Substitutions in a minibinder against an OmpR/PhoB-type domain

The target is an OmpR/PhoB-type domain-containing protein from Gammaproteobacteria.

Target sequence: MHLAKGKEYHFLNFQLVPDQARLLRQGVDVPLAPKTLHFLCLLIHAGNAVVSRDRLFDVLWEGRAVSDESLAQVVAQCRRALGDSAAQQKVIKTVPKLGFRFVPELRVVSAEEPTQL

Starting binder sequence: GPEDTPAAKEGFADLFFRLLELNFELQARPDPNSPAGRETKGDIEPAVAELRRKFPRGAAVLLERLRRRAQQ

Modelled complex:
Amino acid sequence: MHLAKGKEYHFLNFQLVPDQARLLRQGVDVPLAPKTLHFLCLLIHAGNAVVSRDRLFDVLWEGRAVSDESLAQVVAQCRRALGDSAAQQKVIKTVPKLGFRFVPELRVVSAEEPTQL
Amino acid sequence: GPEDTPAAKEGFADLFFRLLELNFELQARPDPNSPAGRETKGDIEPAVAELRRKFPRGAAVLLERLRRRAQQ
């Protein structure tokens, strides 16, 4: 993951904490497979720019020969975790032939250490 | 035929990927009859119709593959 260390990325009602490999929705953990989390981080790192399919294949599968089905499955899993859909594409937009981009505005926040009570 | 030109192959690839996205989203849902699941089903039918109209040979092969995946 290429996101800045010690930061949280807030968008809509989600908090992404890459250092802890966690995605939270309104403070509650949302289960996400490591590859799917990595995909989300790649899109967020690019801001709102398109991340190409070739780059996604290279990074997520490290040059192994995989099908479009594998990428589509990761995208669908990510959308499901975010309350998004292939129909709505409110968080993850498919840009035909090119790749995918992250839609929401990001707020970058310093990660807070838990305070002992 | 018309399905074999470079432009037609690109158009087929776009429609095919669209159908993959919709199909895996529907399969990933615990309830395909939820509002989001019904919306996904509502998008599949026009995409299938467009694929069959524009790419009849390619559509036959791919829709059979997607049908088999839906049955496991």

Every structure and outcome here comes from computational prediction, not from laboratory measurement.

1. Problem: The starting binder has no reliable pose, so its contacts are unknown. Is it likely to gain or lose affinity with L20→Y in helix 1 and R29→V in a loop? Solution: It is likely to gain affinity, and both substitutions are kept. Y20 lies against target E69 and hydrogen-bonds to it, while V29 makes no lasting contact. The tyrosine may help anchor the helix, though its effect cannot be separated from that of V29.

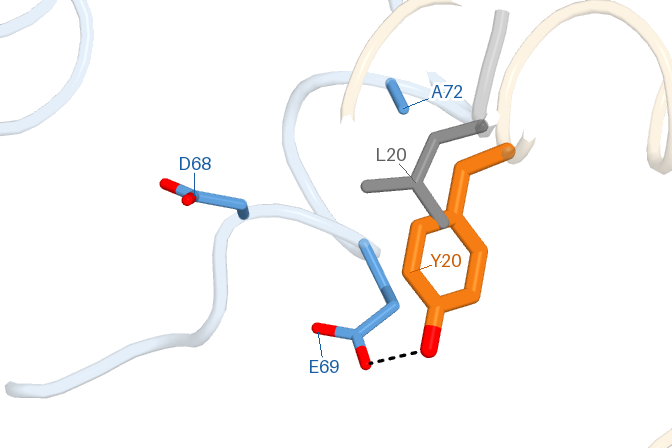
Binder L20→Y near target D68, E69 and A72, with the old side chain gray, the new one orange and the target's residues blue. The close-ups each come from a single predicted structure, whose polar contacts are dashed; the text goes by what most predictions agree on, which may be fewer bonds.

2. Problem: In binder helix 1, F16 rests on target D68, while A28 touches target R80 and forms a backbone hydrogen bond with it. Are F16→H and A28→Y predicted to hold the target more firmly than the best design so far? Solution: No, less firmly, and neither is kept. No dependable pose emerges, so contacts cannot show which substitution is responsible.

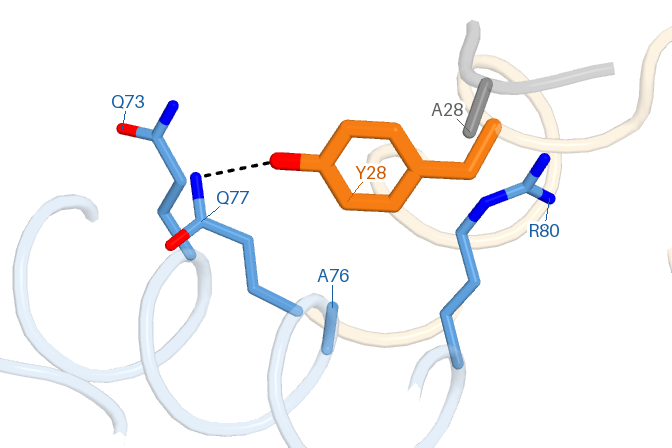
Binder A28→Y beside target Q73, A76, Q77 and R80.

3. Problem: Binder E21, in helix 1, forms a salt bridge with target R79 and touches target A72, V75 and A86. Is the binder expected to become less sticky with E21→M? Solution: Yes, it is predicted to be far less sticky, so E21 stays. The design has no reliable pose. Methionine can offer nonpolar packing but has no charge to pair with arginine, which suggests that the salt bridge matters.

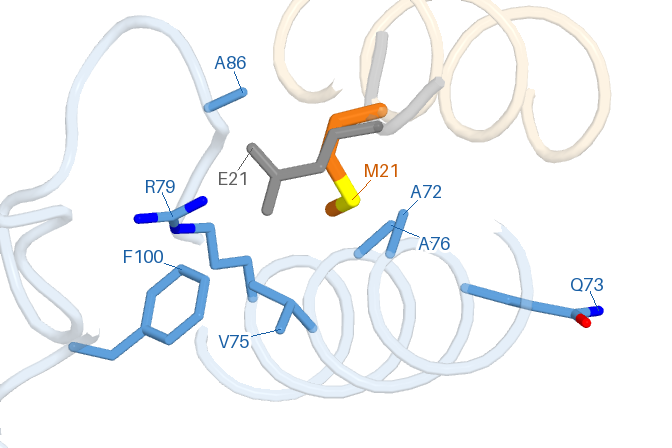
Binder E21→M, laid onto the earlier design's pose, near target A72, V75, R79 and A86.

4. Problem: Neither binder R18 in helix 1 nor A36 in helix 2 touches the target consistently. Do R18→Y and A36→E help or harm predicted binding? Solution: They help greatly, and both are carried forward. Y18 settles against target A86 and E36 forms a salt bridge with target R80, although binder F16 and L22 lose their packing on target D68 and A86, respectively. Putting idle positions to work probably explains the gain, with each one's share unknown.

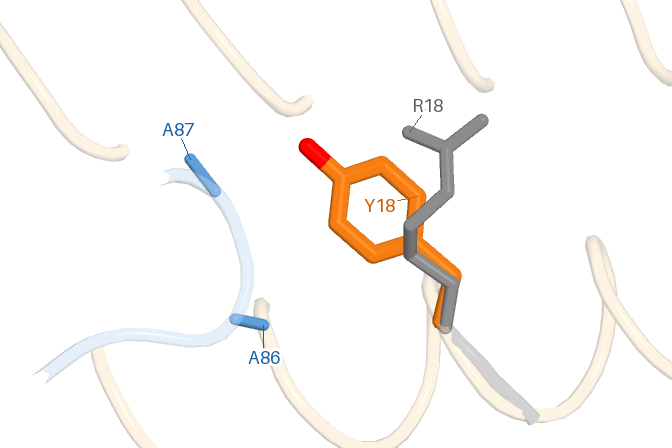
Binder R18→Y beside target A86 and A87.

5. Problem: In helix 1, binder E21 pairs with target R79, while binder E25 touches target S85 and hydrogen-bonds to the backbone of target A86. Is binding predicted to be better or worse after E21→R and E25→M? Solution: Far worse, and both glutamates stay. The binder can no longer be placed with confidence. R21 would plausibly repel target R79, and methionine is a poor hydrogen-bond partner, so either substitution could contribute.

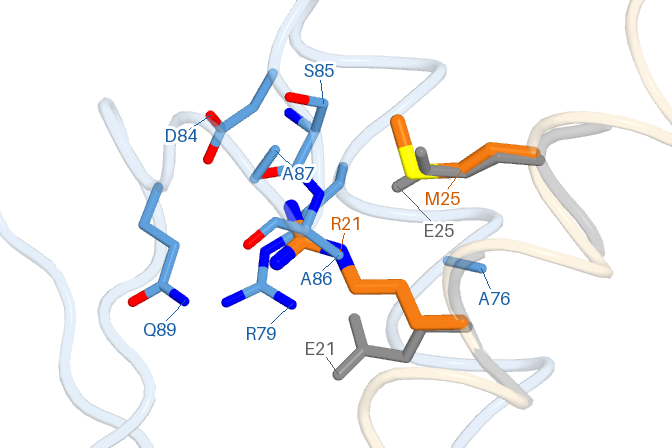
Binder E21→R and E25→M, laid onto the earlier design's pose, near target R79, S85 and A86.

6. Problem: In helix 1, binder D14 rests on target P96 and hydrogen-bonds to the backbone of target K97, while binder L22 only grazes target A86. Assess whether a design with D14→Y and L22→Y is likely to gain or lose affinity. Solution: It is likely to lose a great deal and is set aside. Its pose is uncertain. A bulky ring may fit poorly where aspartate meets the target's loop, but Y22 could also be responsible.

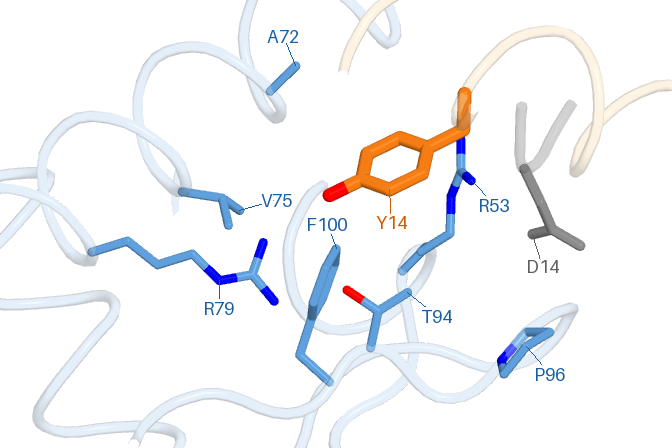
Binder D14→Y, laid onto the earlier design's pose, near target R53, T94, P96 and F100.

7. Problem: Binder E36 reaches from helix 2 to form a salt bridge with target R80. Does E36→T leave the target more firmly bound in the prediction? Solution: No, much less firmly, so E36 remains. No trustworthy pose is found. Threonine is short and neutral, so it cannot replace the charge pair. This single substitution suggests that the bridge to R80 is an important support.

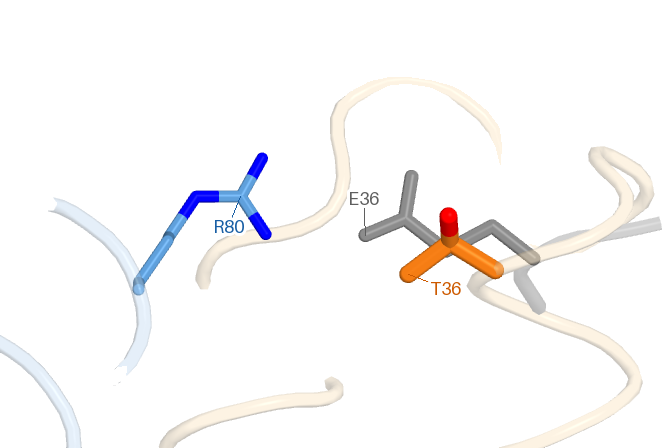
Binder E36→T beside target R80.

8. Problem: Along helix 1, binder D14 contacts target P96 and K97, and binder Y20 lies against target E69. With D14→Q and Y20→D, is the binder predicted to become less sticky? Solution: Yes, far less sticky, and neither is kept. The design lacks a convincing pose. D20 would put a negative charge near acidic E69, and Q14 may suit the loop less well than aspartate, but these possible costs cannot be separated.

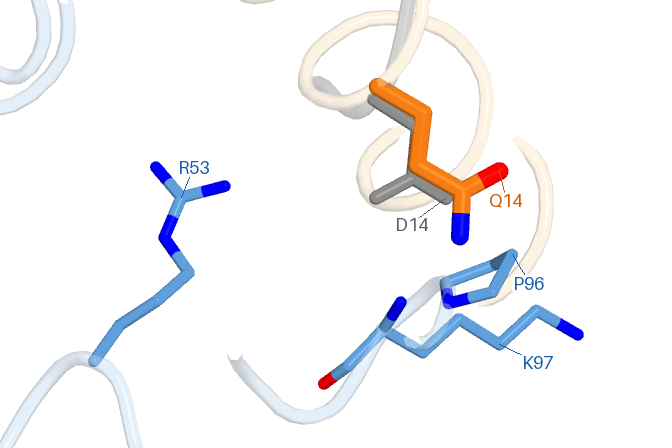
Binder D14→Q, laid onto the earlier design's pose, near target R53, P96 and K97.

9. Problem: In the best design so far, binder F16 in helix 1 has no persistent target contact. Say whether F16→R helps or harms predicted binding. Solution: It helps greatly and is kept. R16 forms a salt bridge with target D68, while binder E21 stops packing against target V75. A long, positive side chain apparently makes use of an acidic site that phenylalanine cannot complement.

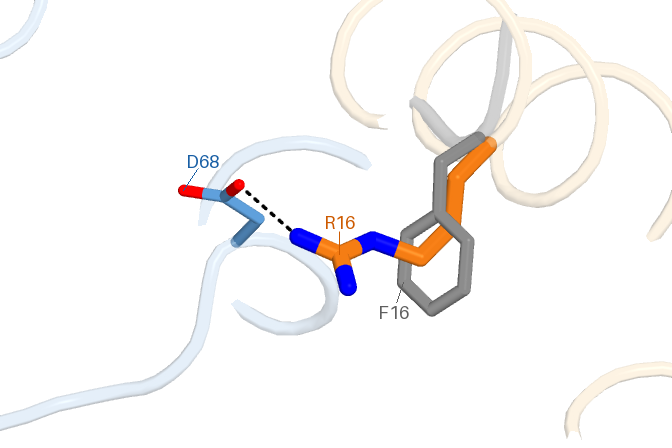
Binder F16→R beside target D68.

10. Problem: Binder F24, in helix 1, lies across target E69, A72 and Q73, and binder R69, in helix 3, forms a salt bridge with target E69. Would modelled binding be better or worse after F24→L and R69→K? Solution: Neither, it should be similar, and design 9 remains the best so far. L24 touches target A72, Q73 and A76, and K69 preserves the bridge. Each substitution retains the nonpolar or positive character of its position, which probably explains the tolerance.

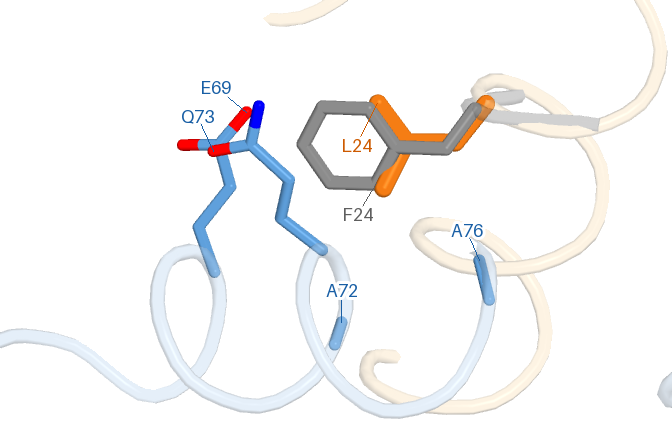
Binder F24→L beside target E69, A72, Q73 and A76.

11. Problem: Binder L22 in helix 1 and D43 in helix 2 merely brush target A86 and A87, respectively. Is affinity likely to rise or fall with L22→Y and D43→S? Solution: It is likely to fall sharply, and both are dropped. The pose becomes unreliable, which such marginal contacts do not explain. L22→Y also appears in design 6, making it a suspect, but neither design tests it alone.

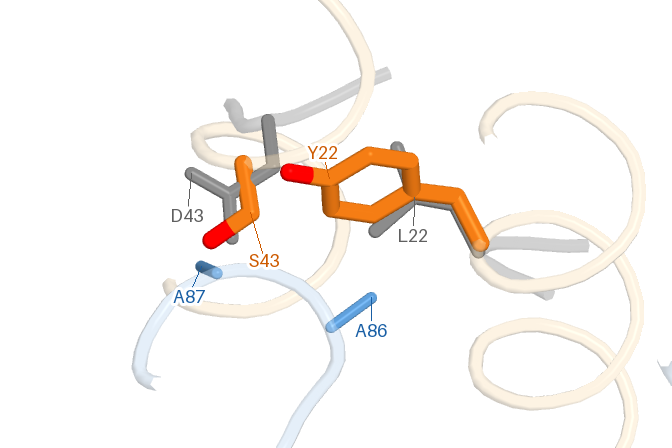
Binder L22→Y and D43→S near target A86 and A87.

12. Problem: In helix 3, binder G58 has no regular target contact, and binder R69 pairs with target E69. Are G58→S and R69→K expected to hold the target more firmly than the best design so far? Solution: Yes, more firmly, and both are carried forward. S58 makes no lasting contact either, K69 keeps the salt bridge, and binder Y20 gains packing against target D68. Replacing flexible glycine might steady the helix, but contacts at the substituted positions do not explain the gain.

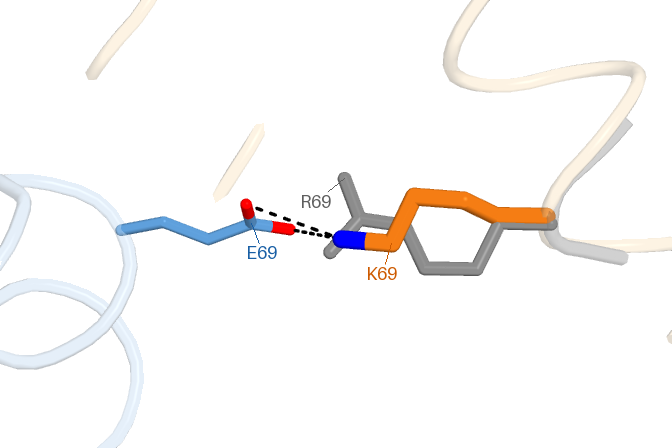
Binder R69→K beside target E69.

13. Problem: In helix 1, binder R16 pairs with target D68, and binder F17 nestles among target R53, D68, L71, A72, V75 and F100. Do R16→V and F17→L make the modelled binder less sticky? Solution: Yes, less sticky, so neither is kept. V16 has no stable contact, and L17 reaches only target A72 and F100. Binder E21 regains target V75, while binder Y20 loses target D68. Both the missing salt bridge and the reduced packing are plausible causes.

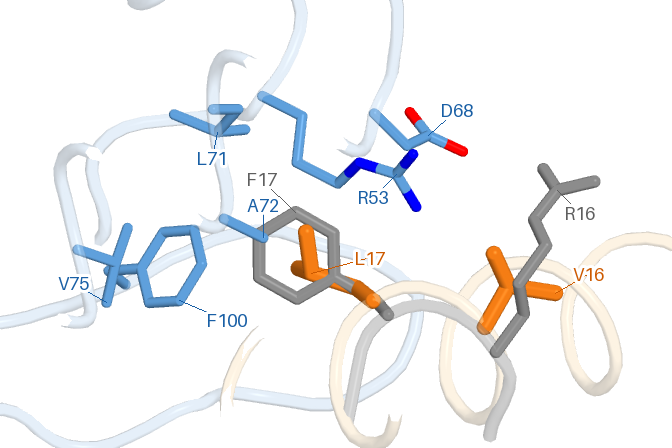
Binder F17→L and R16→V near target R53, D68, L71, A72, V75 and F100.

14. Problem: In helix 1, binder Y20 covers target D68, E69 and A72, while binder A28 meets target R80 through packing and a backbone hydrogen bond. Do Y20→N and A28→W help or harm computed binding? Solution: They harm it, and design 12 stays the best so far. N20 touches only target E69. W28 spreads over target Q73, A76, Q77 and R80, but the backbone hydrogen bond is gone. The added packing seemingly fails to offset the losses at one or both positions.

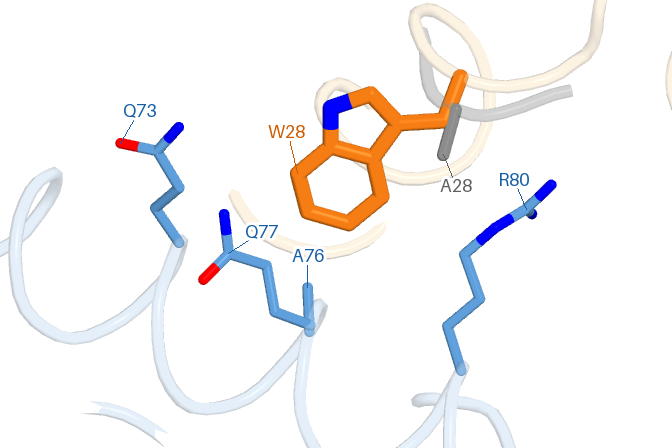
Binder A28→W beside target Q73, A76, Q77 and R80.

15. Problem: Binder D14, in helix 1, rests on target P96 and K97 and hydrogen-bonds to the latter's backbone, while binder P30, in a loop, skims target R80. Should predicted binding be better or worse after D14→N and P30→Y? Solution: Far worse, and both are discarded. No well-defined pose remains. Asparagine keeps aspartate's size but loses its charge, and removing proline may loosen the binder's loop, so either could account for the drop.

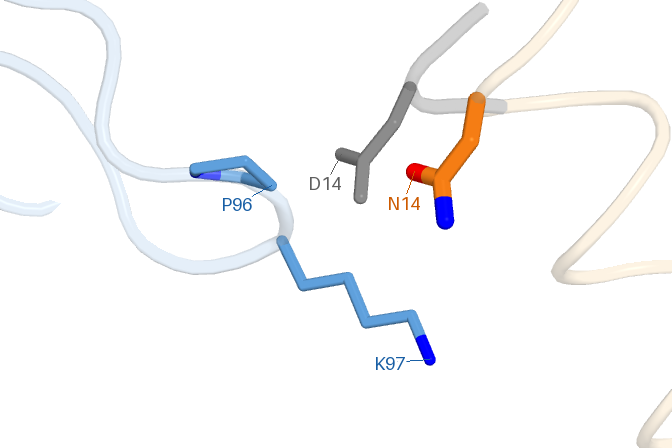
Binder D14→N beside target P96 and K97.

16. Problem: Binder F17, in helix 1, fills the patch around target L71, V75 and F100, and binder E36, in helix 2, pairs with target R80. Assess the likely change in affinity with F17→L and E36→D. Solution: The design is likely to lose affinity and is not kept. L17 touches only target D68, A72 and F100, and D36 has no sustained contact. Both side chains keep their general chemistry but shrink, suggesting that size or reach matters at one or both sites.

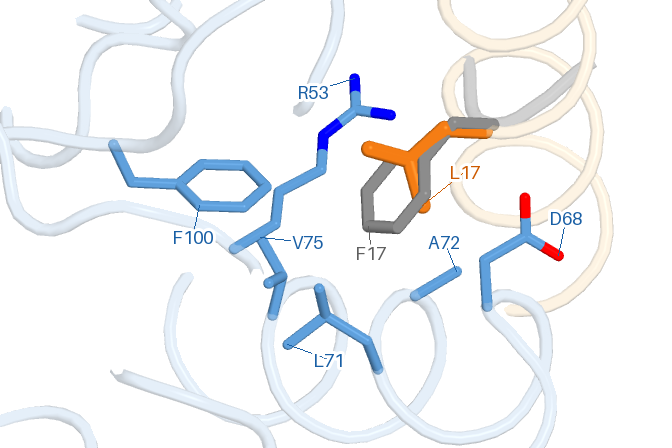
Binder F17→L among target R53, D68, L71, A72, V75 and F100.

17. Problem: Binder D14, in helix 1, sits against target P96 and K97 and hydrogen-bonds to the K97 backbone. Is D14→E predicted to leave the target more firmly bound? Solution: No, about as firmly, so D14 stays. E14 makes the same contacts, though binder F17 loses its touch on target V75. The site appears to accept either acidic side chain.

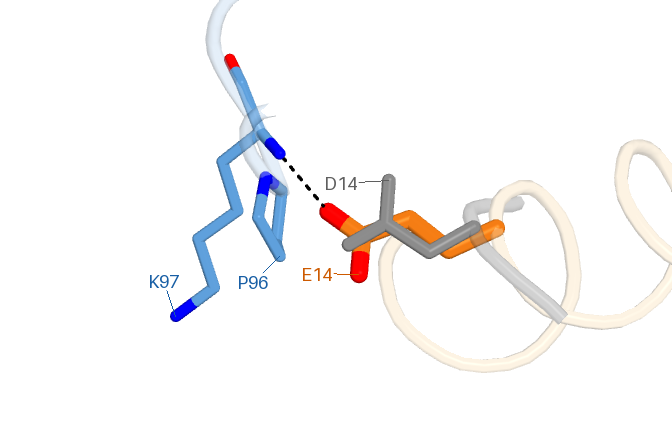
Binder D14→E beside target P96 and K97.

The best design overall is design 12, which carries F16→R, R18→Y, L20→Y, R29→V, A36→E, G58→S and R69→K. It has a confidently modelled interface and is predicted to bind far better than the start.

Final binder sequence: GPEDTPAAKEGFADLRFYLYELNFELQAVPDPNSPEGRETKGDIEPAVAELRRKFPRSAAVLLERLRRKAQQ

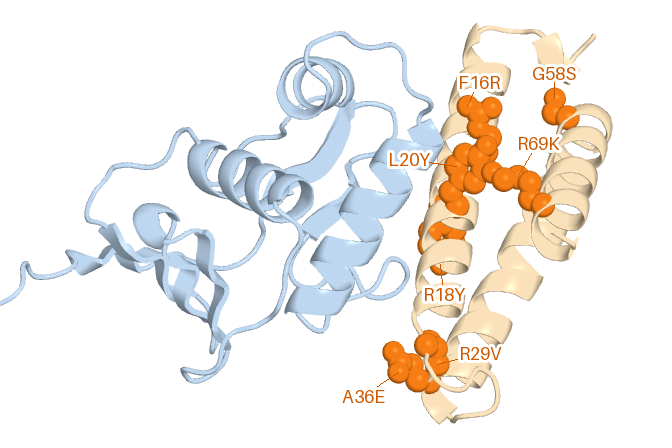
The whole final complex, with the target pale blue, the binder pale orange and the side chains that differ from the start as orange spheres.

The predictions favor a binder whose helix 1 supplies most of the packing, supported by complementary charges. Binder E21 and E36 pair with target R79 and R80, respectively, and replacing either alone with the neutral residue tried is very costly. Positive side chains suit the target's acidic patch: binder R16 pairs with target D68, a large gain on its own, and binder R65 and K69 pair with target E69.

For packing, the predictions favor aromatic rings at binder F17, against target L71, V75 and F100, at Y20, over target D68, E69 and A72, and at Y18, beside target A86 and A87, although this evidence comes from paired substitutions. Binder position 24 appears to accept phenylalanine or leucine, and small A28 retains its backbone hydrogen bond with target R80. Acidic binder residues meet the target's loops, with aspartate or glutamate at position 14 bonding to the K97 backbone, E10 touching K97, and E25 bonding to the A86 backbone.

The predictions argue against removing the negative charge at binder positions 21 and 36. Less certainly, because these changes are never isolated, they also disfavor a neutral residue at 14, smaller side chains at 17, 20 or 36, and large rings at 22 or 28.